Interviewer: The target is a cupin domain-containing protein from Vibrio parahaemolyticus. What is its site like?

Designer: It spans strands and loops, mixing aromatic, proline and methionine side chains with glutamates. All structures and binding effects here are computed predictions, not experimental findings.

Interviewer: The target sequence is: MLNMDFSQRVVIETGSQNWVASPSQGVWRKPLEREAKESGHVTSVVKYEAGSRFSPHFHPYGEEIFVLSGEFRDELGIYPTHTWLRSPHMSEHFPFVEEETVIWVKTGHFRSEVEWKCETLRT

The starting nanobody is: QVQLQESGGGLVQAGGSLRLSCAASGNTFGIGSMGWYRQAPGKEREFVAGILLTNTMYADSVKGRFTISRDNAKNTVYLQMNSLKPEDTAVYYCAAYDRRVNLAYWGQGTQVTVSS

Here is the predicted structure of the unmutated complex.
């Protein structure tokens, strides 16, 4: 558990945090929030070294990304600095970068009934 | 459009087993990840298990008891539920993500009731 008491104000200057290596080569993290369970709530700053790629994966409770620097890419598009994107429950993507890229990411947080809605087209 | 149809729900005694199936039909070419969620009365819907290619993920509450598998030729995902407990009682929903249209699809749900 890291910073999961939402009754408490948290302020972190991420410039002073050390990068922590991810299991994926070339990927580094600064943890901000972490619920200690599978598909739990996680917020991090993530750095991708130039040329990094992730294995395909999916997000049971969705994903929210803001690009802080560089250019984030996946099979669906190209997202330059200061792009915000949000993906639904069960979403998947195959991220990669050409240049060093830093993002803010939150996963595991879309849990209310409002967030479960999915509009199905009638045909 | 993609349609998801669950089957295999029912009433079972604690300690028993059930196998849920979810068949995807329609324009399924873009379907990638598939999985199961459940919702008990008065509770929020929660993730149970998911599969993308050979990668699987389970909620901690079901790990070691439930197994997800997929038949890609049939676009069908299965949930083998063993050692069932009364707290597993819920409506189980199939979900699938279509990456071509960036949409999640949901089934109508199948009731699982575990009696003590």
């Amino acid at each position: 558990m890291l910073n999961m008491d939402f009754s408490q104000r948290v302020v972190i200057e991420t410039g002073s945090q050390n990068w922590v290596a991810s299991p994926s080569q070339g990927v580094w993290r600064k943890p901000l929030e972490r619920e200690a369970k599978e598909s739990g709530h996680v917020t991090s700053v993530v750095k991708y070294e130039a040329g990094s790629r992730f294995s395909p994966h999916f997000h049971p409770y969705g994903e929210e990304i803001f690009v802080l620097s560089g250019e984030f890419r996946d099979e669906l598009g190209i997202y330059p600095t200061h792009t915000w994107l949000r993906s639904p429950h069960m979403s998947e993507h195959f991220p990669f970068v050409e240049e060093e890229t830093v993002i803010w990411v939150k996963t595991g947080h879309f849990r209310s009934e409002v967030e479960w809605k999915c509009e199905t087209l009638r045909t | 459009q993609v349609q998801l149809q669950e089957s295999g729900g029912g009433l079972v005694q604690a300690g028993g087993s059930l196998r849920l199936s979810c068949a995807a039909s329609g324009n399924t070419f873009g379907i990638g990840s598939m999985g199961w969620y459940r919702q008990a009365p008065g509770k929020e819907r929660e993730f149970v298990a998911g599969i993308l290619l050979t990668n699987t993920m389970y909620a901690d509450s079901v790990k070691g008891r439930f197994t997800i598998s997929r038949d890609n030729a049939k676009n069908t995902v299965y949930l083998q539920m063993n050692s069932l407990k009364p707290e597993d009682t819920a409506v189980y929903y199939c979900a699938a993500y279509d990456r071509r249209v960036n949409l999640a699809y949901w089934g109508q749900g199948t009731q699982v009731t575990v009696s003590s």

How do they meet?

Designer: Numbering each chain sequentially, the binder's Ser33 in CDR1, Leu52 in CDR2, and Tyr97 and Arg99 in CDR3 gather around target Phe58, Met90 and Glu92. The binder's framework also contributes, reaching target Pro60 and Trp116.

Interviewer: What happens with the mutations S33G+G35Y+G50S+Y97K?

Designer: They rank far worse than the start, our baseline, and give no reliable pose. The binder gives up Ser33's hydroxyl, by the backbone of target Met90, and Tyr97's ring, which covers target Pro88 and Met90. No single mutation can be blamed.

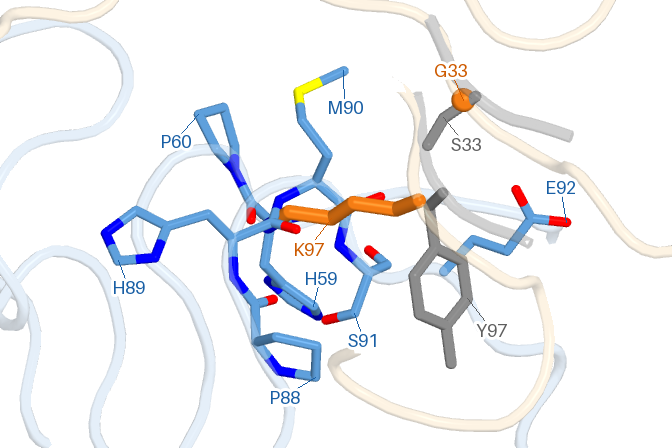
Y97K and S33G overlaid near target Pro88, Met90 and Glu92, with old side chains gray, new ones orange and target residues blue. These views use one predicted model apiece and draw its polar contacts as dashes; the text counts only contacts that most of the models share.

Interviewer: And G32K+L52E?

Designer: Predicted binding is greatly reduced, and the pose is uncertain. Binder Leu52 lies against target Pro56, His57, Phe58 and Glu92, where a glutamate could trade hydrophobic packing for repulsion. G32K may also contribute.

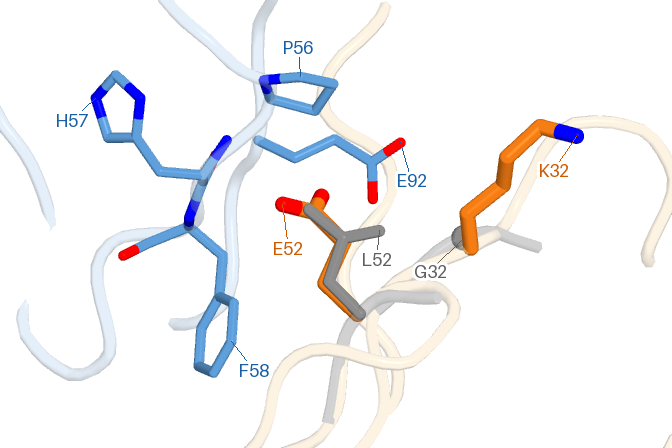
L52E and G32K overlaid near target Phe58 and Glu92.

Interviewer: What about L52M?

Designer: It is predicted to be neutral, so the baseline stays. Methionine keeps leucine's contacts and extends to target Phe94, without evident benefit.

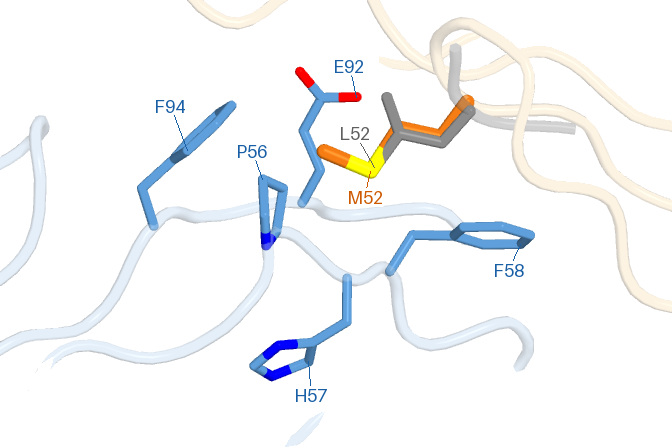
L52M beside target Pro56, Phe58 and Phe94.

Interviewer: How does S33H+Y97G fare?

Designer: The calculation strongly disfavors it and cannot place the binder reliably. Histidine may crowd serine's spot against target Phe58, while glycine removes the ring resting on target Pro88 and Met90.

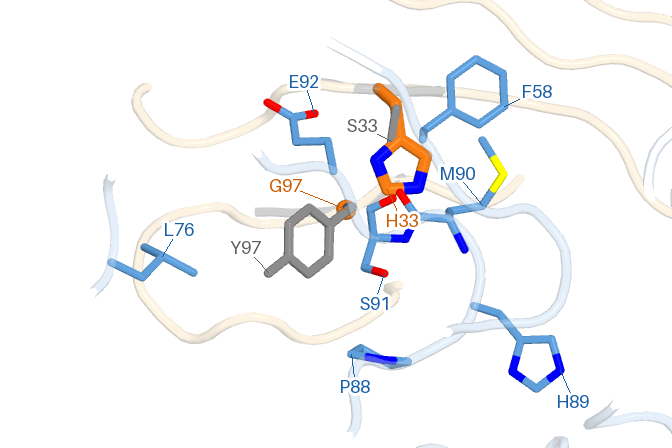
S33H and Y97G overlaid near target Phe58, Pro88 and Met90.

Interviewer: And G35P+I51Q?

Designer: That trial ranks far lower, with no dependable pose. Binder Gly35 only grazes target Met90, as binder Ile51 does target Phe58, so contacts explain little. Proline or a polar glutamine might disturb the nanobody's own strands.

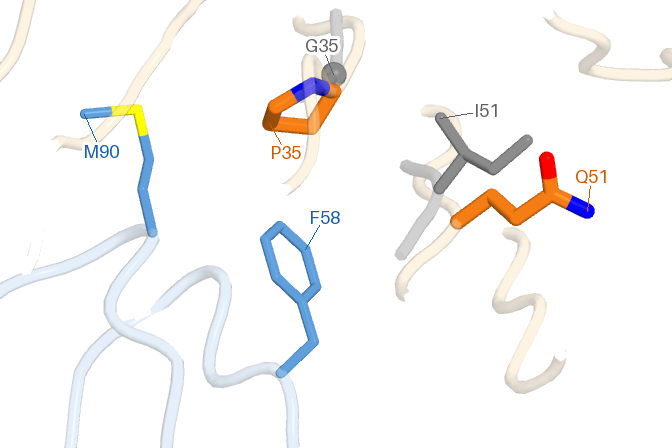
G35P and I51Q beside target Phe58 and Met90.

Interviewer: What does S33V+R99D do?

Designer: It is predicted to be highly deleterious, leaving the pose unresolved. Binder Arg99 forms a salt bridge with target Glu92, which aspartate would probably repel. Valine also lacks serine's hydrogen-bonding hydroxyl.

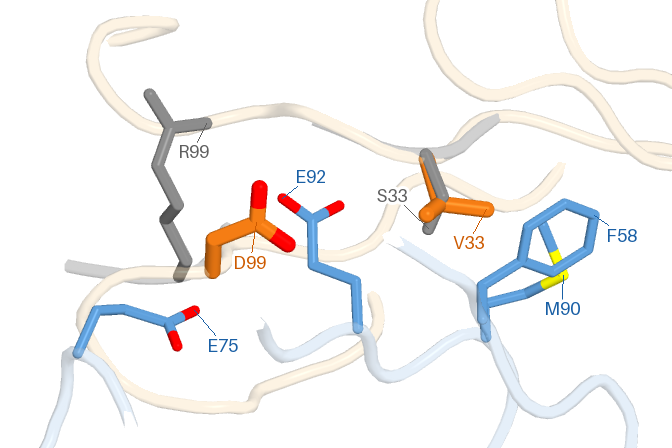
S33V and R99D overlaid near target Met90 and Glu92.

Interviewer: And G50R+L52I+Y58F+A104T?

Designer: Predicted binding is essentially unchanged, so none is kept. Binder Arg50 gains packing against target Phe58 and Met90, and binder Thr104 engages target Pro88 and His89. However, binder Ile52 retains only target Glu92, and binder Ser33 loses target Phe58 and Glu92. Binder Phe58 makes no lasting contact. Gains and losses may cancel.

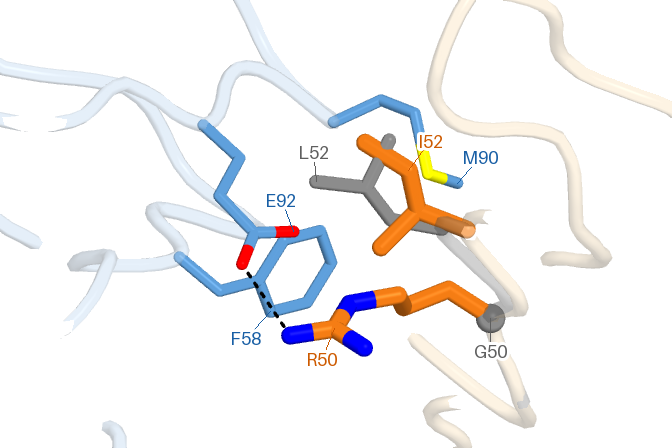
L52I and G50R beside target Phe58, Met90 and Glu92.

Interviewer: What about R99E?

Designer: It ranks far worse, and no trustworthy pose emerges. This isolates the charge reversal: the binder's salt-bridging arginine becomes an acid facing target Glu92, so repulsion is a likely cause.

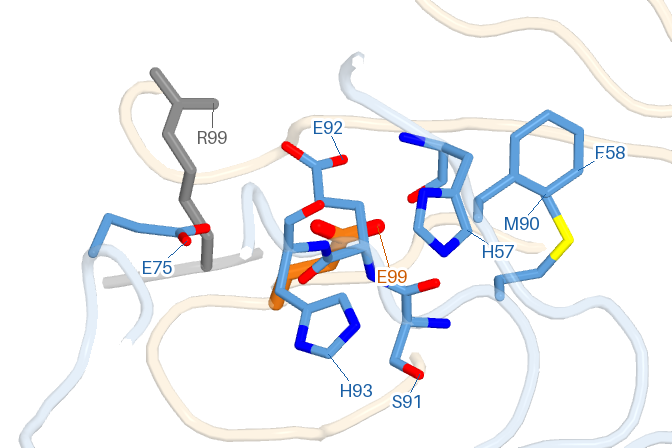
R99E overlaid near target Glu75 and Glu92.

Interviewer: And S33W+G50N+L53G+A95S?

Designer: The set is heavily disfavored by the calculation, with no clear placement. Tryptophan may not fit where serine meets target Phe58 and Met90, though it isn't tested alone. The other replaced residues have little or no target contact.

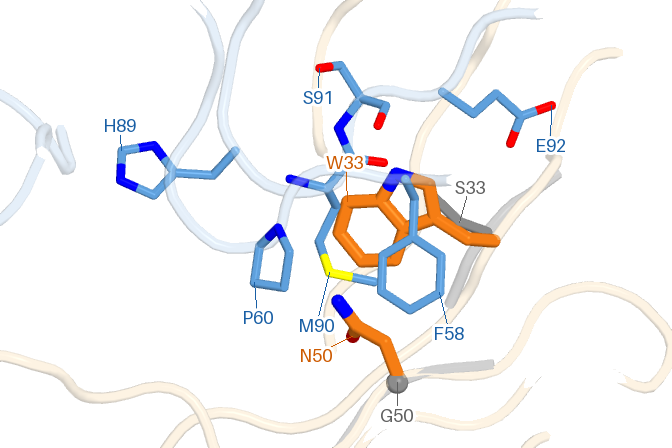
S33W and G50N overlaid near target Phe58 and Met90.

Interviewer: How does L103R+A104T fare?

Designer: It ranks higher and becomes the baseline. In CDR3, Arg103 reaches target Glu119, whereas leucine had no steady partner. Binder Ala104 only brushed the target, but threonine packs against target Pro88 and hydrogen-bonds to the backbone of target His89, a plausible fit for a small polar side chain. Binder Gln39 loses its hydrogen bond to target Glu113. Either mutation could carry the gain.

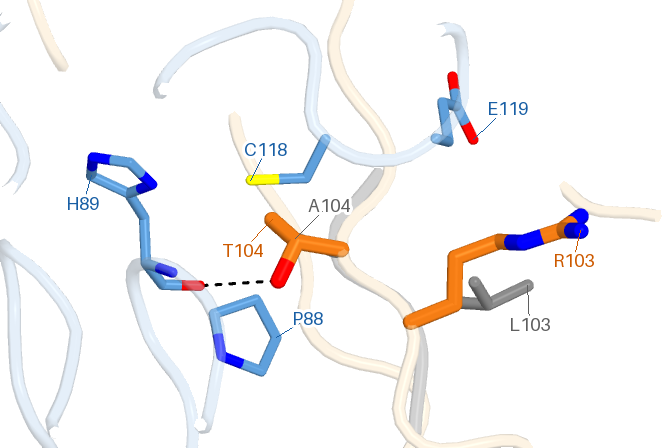
A104T and L103R beside target Pro88, His89 and Glu119.

Interviewer: And S33R+M34I+G50I+T104N?

Designer: Predicted binding is sharply reduced, without a credible pose. Larger side chains at binder positions 33 and 50 may crowd target Phe58 and Met90, and asparagine may not reproduce threonine's new contacts.

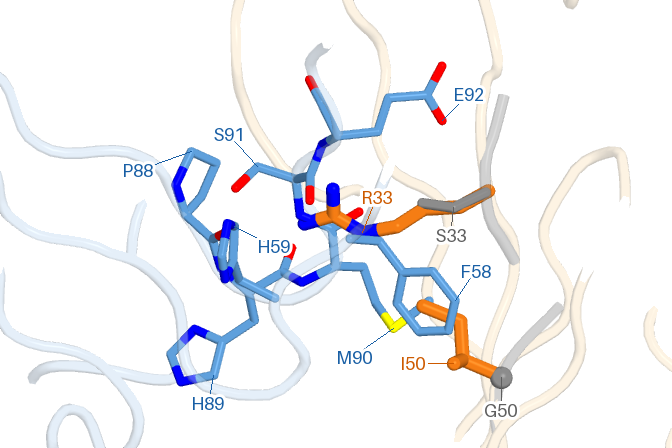
S33R and G50I overlaid near target Phe58 and Met90.

Interviewer: What does L52M do on this baseline?

Designer: Here it is favored by the calculation and carried forward. Methionine again adds target Phe94 to leucine's contacts, and binder Ser33 now packs against target Met90. The longer, flexible chain may fit more snugly, but the earlier neutral result suggests the benefit depends on the surrounding sequence.

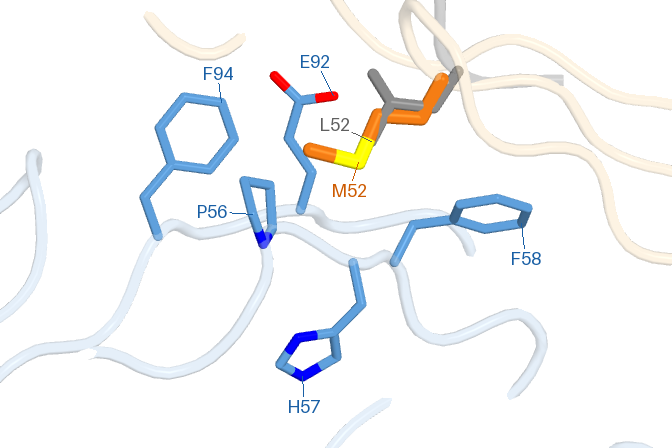
L52M beside target His57, Phe58 and Phe94.

Interviewer: And G35Y?

Designer: It ranks far lower, with the pose in doubt. Binder Gly35 sits just within reach of target Met90, and there is probably no room for a ring.

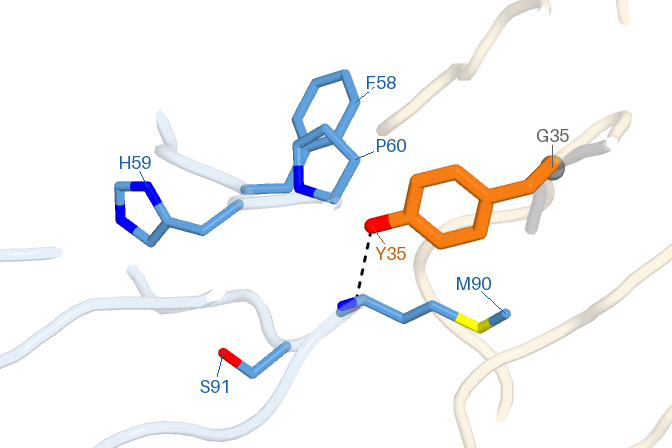
G35Y beside target Phe58, Pro60 and Met90.

Interviewer: What about F29A+I51V+L53R+M57L?

Designer: Predicted binding is improved, making this the baseline. In CDR2, Leu57 keeps methionine's hydrophobic packing against target Phe58 and Pro60 and regains a starting contact with target Glu38. Binder Val51 and Arg53 merely skim target Phe58 and Pro56, respectively, while binder position 29 still has no stable contact. The credit can't be assigned to one mutation.

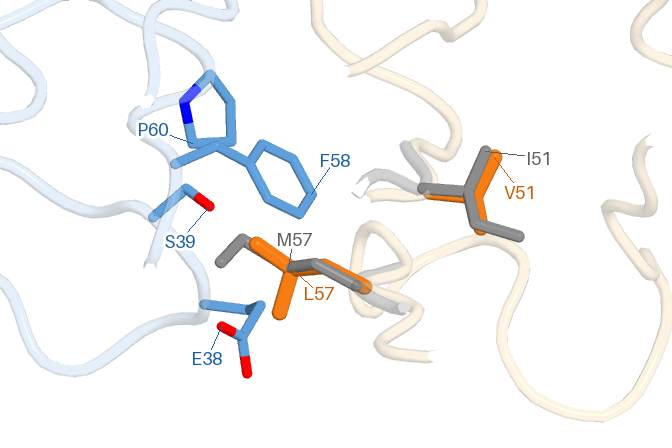
M57L and I51V beside target Glu38, Phe58 and Pro60.

Interviewer: And G32K?

Designer: The mutation is predicted to be strongly deleterious. Despite its positive charge, lysine hardly engages target Glu92, just like glycine. Binder Ser33 loses its packing against target Phe58 and its backbone hydrogen bond to target Glu92, and binder Met52 loses target Pro56. New contacts with target Arg111 and His89 don't compensate. CDR1 may need glycine's flexibility.

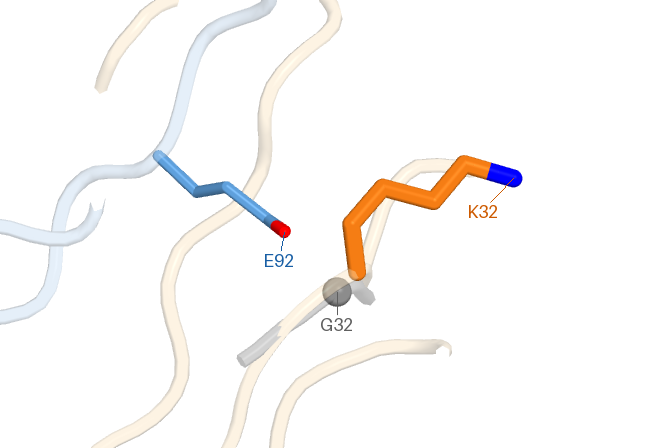
G32K beside target Glu92.

Interviewer: How about G32N+S33W+M34I+R103S?

Designer: That ranks much worse, with no settled pose. Binder Arg103 no longer has a steady contact in this baseline, so I suspect the CDR1 mutations, which remove the glycine and put bulk where serine bonds to target Met90.

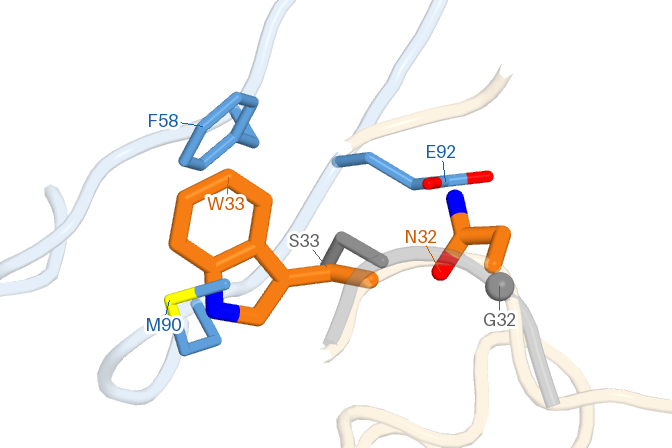
S33W and G32N overlaid near target Phe58, Met90 and Glu92.

Interviewer: And S33T+G50W+M52V+Y97R?

Designer: The calculation strongly disfavors it, and placement is unreliable. Valine shortens the side chain spanning target Pro56 and Phe58, arginine replaces the ring on target Pro88 and Met90, and threonine and tryptophan add bulk nearby. Any could contribute.

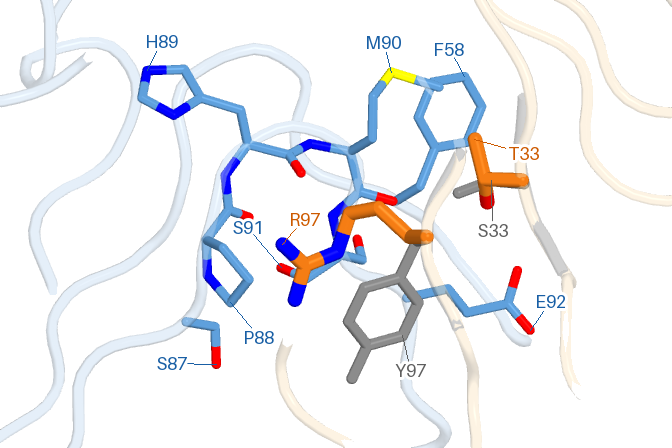
Y97R and S33T overlaid near target Phe58, Pro88 and Met90.

Interviewer: Which design ranks best overall?

Designer: The one carrying F29A+I51V+L52M+L53R+M57L+L103R+A104T. It ranks far better than the start, with moderate confidence in its predicted interface. Its sequence is: QVQLQESGGGLVQAGGSLRLSCAASGNTAGIGSMGWYRQAPGKEREFVAGVMRTNTLYADSVKGRFTISRDNAKNTVYLQMNSLKPEDTAVYYCAAYDRRVNRTYWGQGTQVTVSS

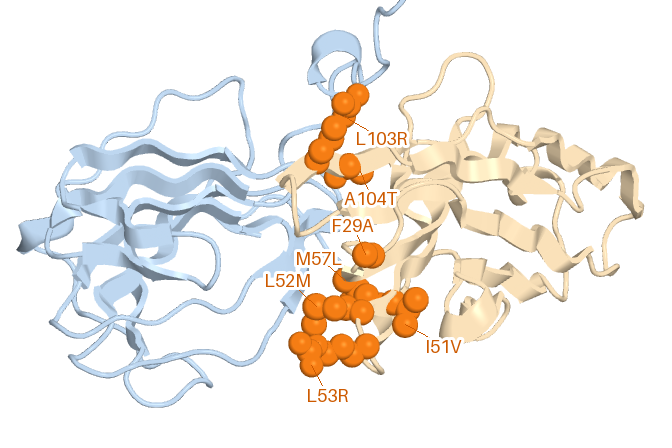
The final complex, with the target pale blue, the binder pale orange and side chains that differ from the start as orange spheres.

Interviewer: So what does this target want from a binder?

Designer: The predictions favor small binder residues near target Phe58, Met90 and Glu92: Gly32, Gly35 and a hydrogen-bonding Ser33. Around them, they favor the binder's hydrophobic Met52 and Leu57 against target Phe58, aromatic Tyr97 over target Pro88 and Met90, positive Arg99 opposite target Glu92, and small, polar Thr104 at the backbone of target His89. Support for positions 33, 57, 97 and 104 comes only from contacts and combined mutations.

The binder's framework aromatics Tyr37, Phe47 and Trp106 cover the surface around target Pro60 and Trp116, and its Lys63 pairs with target Glu38, though no trial varies them. The predictions argue against an acid at binder position 99, lysine at 32, tyrosine at 35 and, less directly, bulk at 33 or losing the ring at 97.